The target is a carrier domain-containing protein from a Marinilabiliales bacterium.

Target sequence: MELLINDFISKIENEFDDVAPGSVKPETKFRDHFDWTSVNALVLFSMINVEYNVTLSAEDLHKSVTVEDLFNIIVSKTNNG

Starting minibinder: SSPVVVGLLEIAREEAKDPDPDRAAEAVLKALNYLISRHPGLETLKNLKGVFPEASPEGEARRAAAAQ

Predicted structure:
């Protein structure tokens, strides 16, 4: 399956009811844009695992600022197996 | 994807509706620890548990303090 950032953005927008369609961009800072709680962070990372079959770590979270940062890690882990 | 991780996602989605973030976090952590005990070979659950405390108010405070 080809990995497209716009598909990832759509999955995020569909996951969180309080996020308006089209409001998320690659440069969006997710801690500022989303209702950032530990439960919502777990929803996001679990969705990534379910949809992309990769698991992001706490280090990956700490290094990431934008939606694009998360997507790049997903791509990297998919390519490395 | 693992049906167990799908189940975790469903639990987290439901608990995200709780307006009390501490109560929601406690409920999810309890469910996650239970699932880990039932599925000790499923490393994904352990990795996801490692994310949980870093996204908490305490984890965010630790990151902010380290930036000082």

The structures and binding effects described here, however plausible, are computed rather than measured.

The first mutant has threonine in place of Asn47, which lies in the binder's third helix against target Thr55. The model suggests that this replacement raises affinity, and the mutant becomes the parent, the design on which further replacements are made. Thr47 keeps the contact and also reaches target Ser57, although binder Leu48 leaves target Leu42. The branched side chain probably fits this target loop more closely.

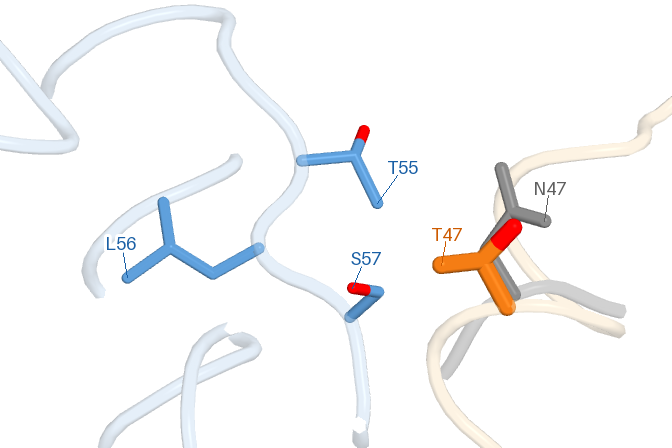
Threonine (orange) in place of Asn47 (gray), with target Thr55, Leu56 and Ser57 (blue). The close-ups each come from a single predicted structure, whose polar contacts are dashed; the text counts only contacts that most of the models share.

Tryptophan in place of Ala12 alters a first-helix position that grazes target Val39, Leu42 and Val43. The binder bearing it is predicted to fall far short of the parent, which is retained. No reliable bound arrangement emerges, probably because the indole ring cannot fit so near this hydrophobic patch.

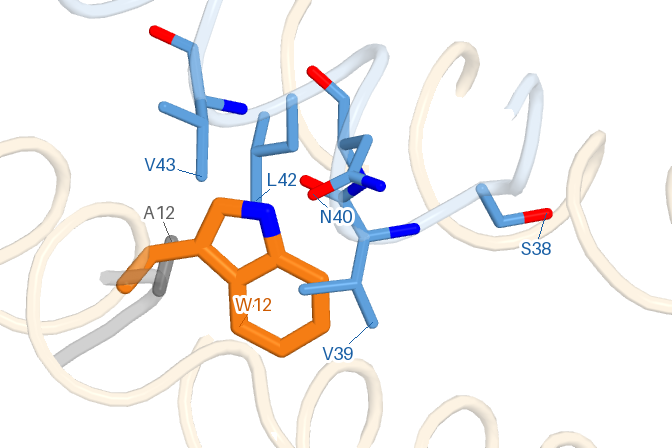
Tryptophan in place of Ala12, overlaid on the parent's pose, with target Ser38, Val39, Asn40, Leu42 and Val43.

In the same helix, lysine in place of Arg13 changes the salt-bridge partner of target Glu15. Following this replacement, the modelled complex shows impaired binding, and arginine stays. Lysine preserves the bridge and lies against target Glu15 and Val43. Other contacts form elsewhere, but binder Leu9 loses target Val50 and binder Leu48 loses target Thr55. Arginine's longer reach and broader charged group may seat the helix better.

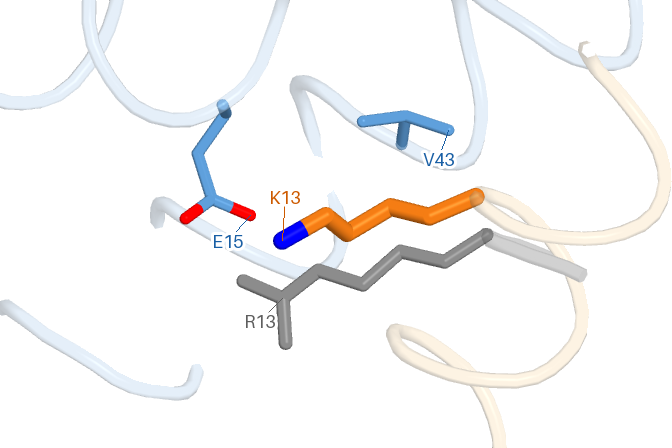
Lysine in place of Arg13, with target Glu15 and Val43.

Aspartate in place of Thr44 changes a third-helix residue resting on target Thr55. Should the binder carry it, affinity is expected to fall sharply, so threonine is kept. The mutant cannot be placed with confidence, perhaps because a carboxylate is costly to shield from water without a positive partner.

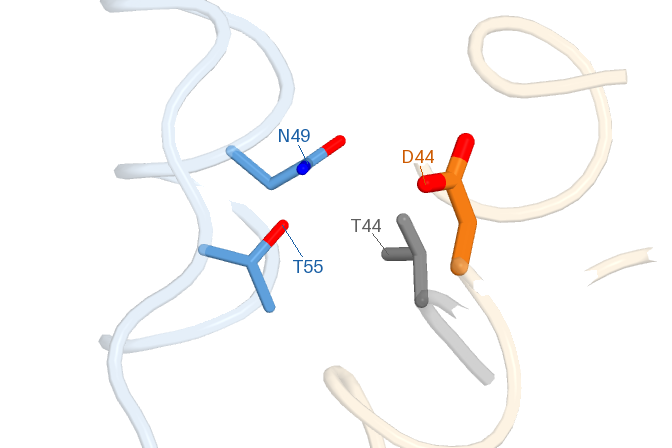
Aspartate in place of Thr44, overlaid on the parent's pose, with target Asn49 and Thr55.

Further along that helix, leucine in place of Phe52 alters a contact with target Ser38 and Leu42. The model suggests that affinity rises, and this mutant, which also carries Thr47, becomes the parent. Leucine keeps both partners, while binder Glu54, Ala55 and Glu60 gain contacts with target Ala58, Ser38 and Arg31, respectively. Binder Leu8 and Thr44 loosen from target Leu42 and Thr55. The smaller hydrophobic side chain may let the third and fourth helices settle closer to the target.

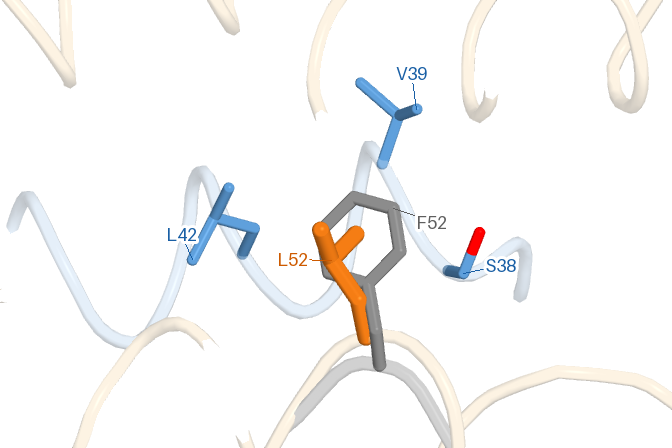
Leucine in place of Phe52, with target Ser38, Val39 and Leu42.

The next mutant has phenylalanine in place of Glu54, a third-helix residue that contacts target Ala58 and hydrogen-bonds to target His62. It is predicted to underperform the parent greatly and is discarded. The ring finds no lasting partner, binder Glu60 loses its salt bridge to target Arg31, and binder Leu48 leaves target Thr55. The hydrogen bond may therefore help hold neighboring contacts in register.

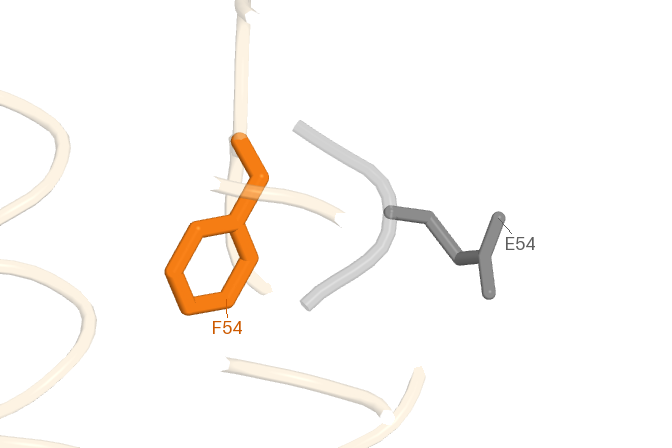
Phenylalanine in place of Glu54, with the parent overlaid on the mutant's pose and no target residue near enough to draw.

Aspartate in place of Thr44 is next made in the current parent, where the threonine only brushes target Asn49 and Thr55. Following the replacement, computed binding is severely impaired, and the parent stands. Again no dependable complex emerges, suggesting that even this lightly touching position is a poor place for negative charge.

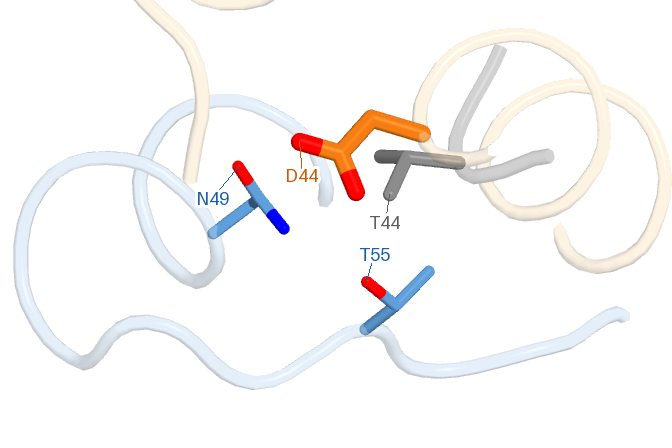
Aspartate in place of Thr44, overlaid on the Leu52 parent's pose, with target Asn49 and Thr55.

Lysine in place of Arg13 also recurs, with the arginine still bridging to target Glu15. Should this parent carry lysine, its predicted affinity will drop steeply, so arginine remains. This time the bound position is uncertain. In both backgrounds, positive charge alone appears insufficient.

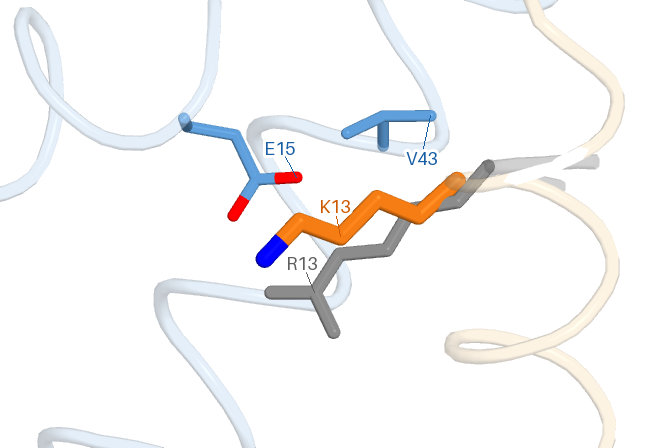
Lysine in place of Arg13, overlaid on the parent's pose, with target Glu15 and Val43.

Serine in place of Gly59 alters a fourth-helix position with no consistent target contact. The model suggests much lower affinity, and glycine is retained. Serine likewise finds no partner, yet the binder sits differently. Contacts do not explain this, though a side chain here might disturb the binder's own packing.

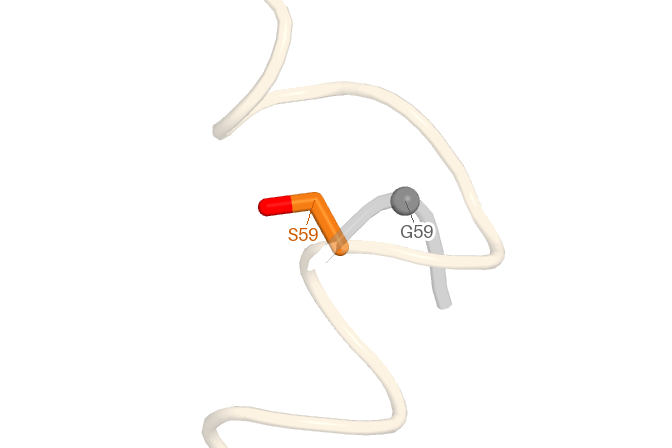
Serine in place of Gly59, with the parent overlaid on the mutant's pose and no target residue near enough to draw.

Valine in place of Pro57 changes another fourth-helix residue lacking a regular target partner. The binder bearing it is predicted to perform far below the parent and is set aside. Its placement is unresolved, and no lost contact at this position accounts for that. Proline's rigid backbone may help establish the start of the helix.

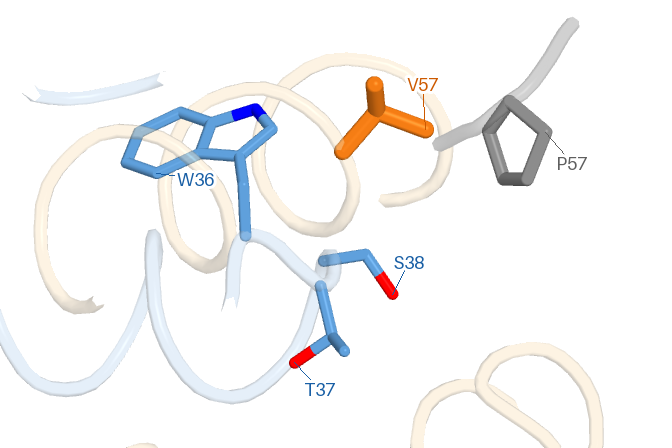
Valine in place of Pro57, overlaid on the parent's pose, with target Trp36, Thr37 and Ser38.

In the first helix, isoleucine in place of Ala16 enlarges a residue that skims target Val39 and Asn40. Following this replacement, modelled binding is much weaker, and alanine stays. Isoleucine meets target Leu42, but with the binder repositioned, so its bulk probably prevents the original fit.

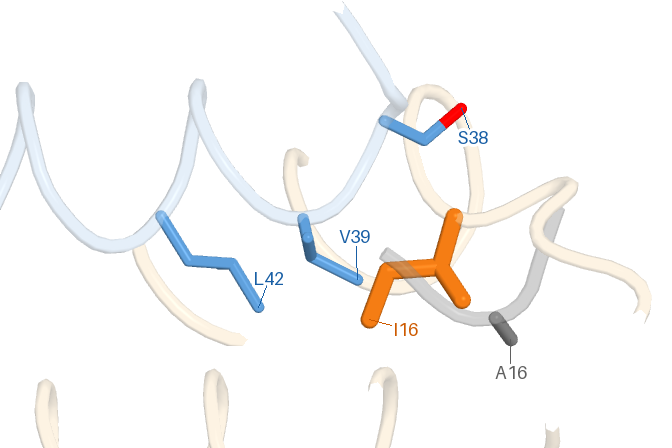
Isoleucine in place of Ala16, with the parent overlaid on the mutant's pose, beside target Ser38, Val39 and Leu42.

Tyrosine in place of Leu52 returns an aromatic ring to the position facing target Ser38 and Leu42. Should the binder carry it, affinity is expected to fall greatly, so leucine is kept. No trustworthy arrangement is found. Phenylalanine is already less favored than leucine here, and the added hydroxyl may bring further crowding and an unsatisfied polar group.

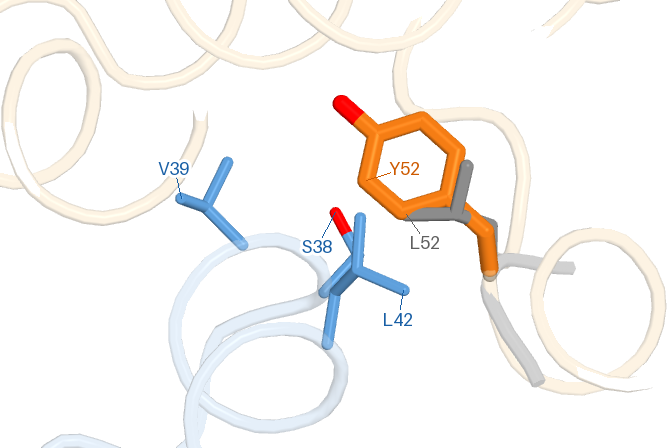
Tyrosine in place of Leu52, with target Ser38, Val39 and Leu42.

In the second helix, valine in place of Ala25 changes a residue lightly touching target Ser38 and Val39. The model suggests that this leaves affinity far lower, and the parent is unchanged. The binder shifts, and valine makes no persistent target contact. Its branched side chain may be too wide for the original gap.

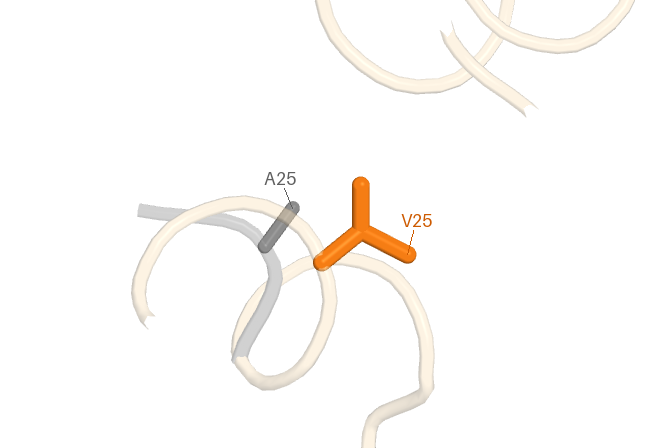
Valine in place of Ala25, with the parent overlaid on the mutant's pose and no target residue near enough to draw.

Valine in place of Ala24 alters the adjacent position, which just reaches target Val39. This binder is predicted to trail the parent by a wide margin and is dropped. It has no well-defined bound position, possibly through crowding or because valine favors a helix less than alanine does.

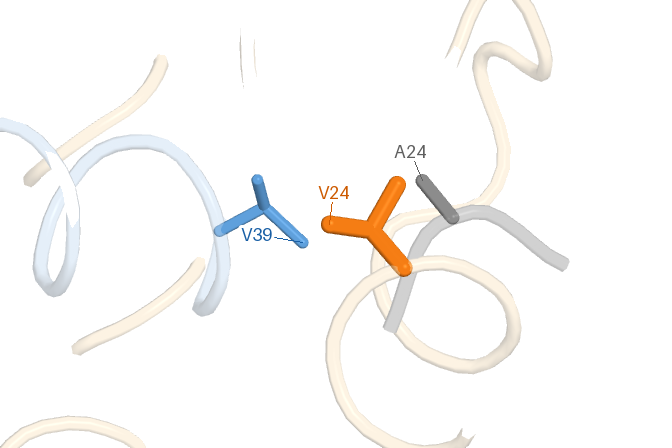
Valine in place of Ala24, overlaid on the parent's pose, with target Val39.

Leucine in place of Glu60 changes a fourth-helix residue that forms a salt bridge with target Arg31 and a hydrogen bond with target Trp36. Following the replacement, computed binding is greatly impaired, and glutamate remains. The model settles on no clear complex, plausibly because leucine can supply neither polar interaction.

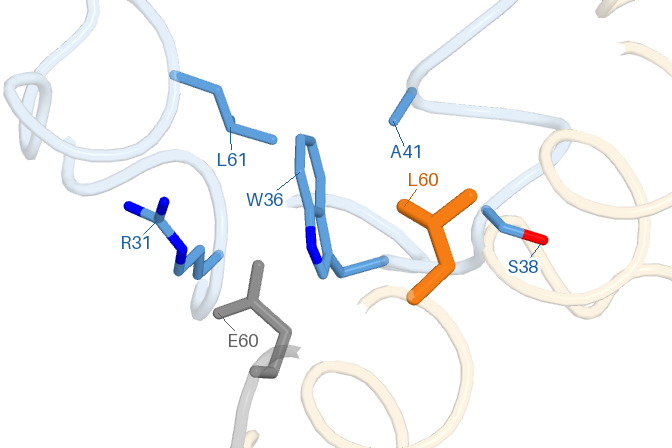
Leucine in place of Glu60, overlaid on the parent's pose, with target Arg31, Trp36, Ser38, Ala41 and Leu61.

Threonine in place of Glu54 revisits the contact with target Ala58 and the hydrogen bond to target His62. Should the binder carry it, predicted affinity will decline sharply, so the parent is kept. The bound geometry is uncertain. Together with the phenylalanine mutant, this suggests that the position depends on glutamate's reach and carboxylate, which a short polar side chain cannot mimic.

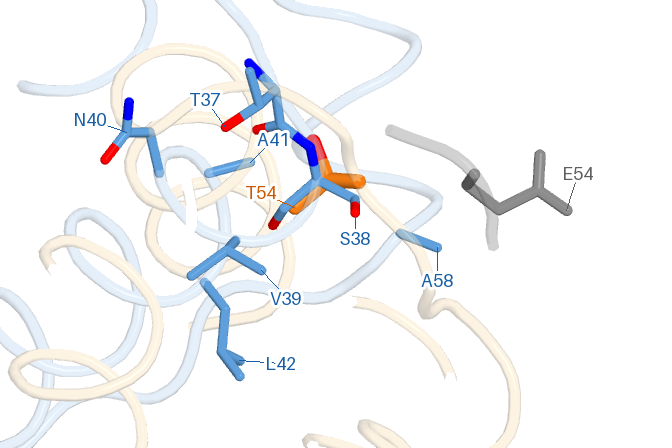
Threonine in place of Glu54, overlaid on the parent's pose, with target Thr37 through Leu42 and Ala58.

Alanine in place of Leu52 shortens the side chain lying against target Ser38 and Leu42. The model suggests far lower affinity, and leucine stays. No convincing complex results, probably because a methyl group leaves too much of this surface uncovered. Of the four residues compared here, leucine appears best matched in size and shape.

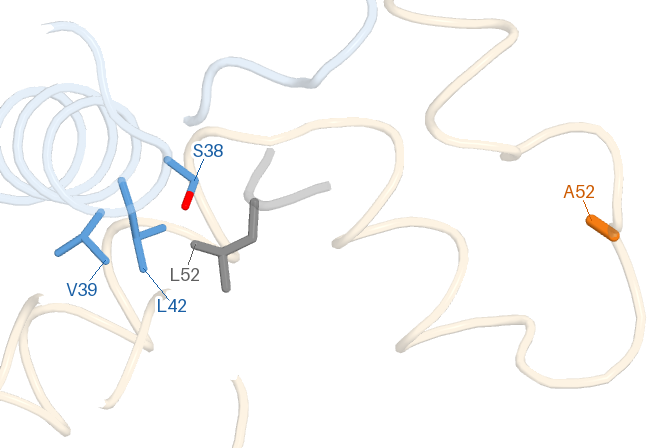
Alanine in place of Leu52, overlaid on the parent's pose, with target Ser38, Val39 and Leu42.

The best design overall carries threonine in place of Asn47 and leucine in place of Phe52. Its interface is modelled with confidence, and it is predicted to bind far better than the starting design.

Final sequence: SSPVVVGLLEIAREEAKDPDPDRAAEAVLKALNYLISRHPGLETLKTLKGVLPEASPEGEARRAAAAQ

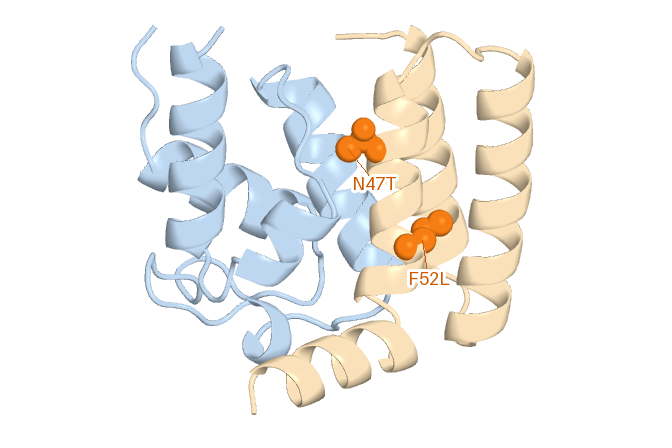
The whole final complex, with the target pale blue, the binder pale orange, and binder Thr47 and Leu52 as orange spheres.

The predictions favor a binder that covers the target's hydrophobic helical face with moderately sized aliphatic side chains. Binder Leu9 lies across target Val43, Ser46, Met47 and Val50, and binder Val28 meets target Val39. Binder Leu48 and Val51 cover target Phe45, while binder Leu52 fits against target Ser38 and Leu42. Beside this core, threonine at binder position 47 suits the target loop at Thr55 and Ser57. Long charged side chains provide the polar anchors: binder Arg13 for target Glu15, binder Glu54 for target His62, and binder Glu60 for target Arg31 and Trp36.

The predictions also favor keeping binder Ala12, Ala16, Ala24 and Ala25 small where they surround target Val39, and preserving binder Pro57 and Gly59 despite their lack of stable contacts. They disfavor aspartate at binder position 44, aromatic rings or alanine at position 52, lysine at position 13, and the loss of either anchoring glutamate.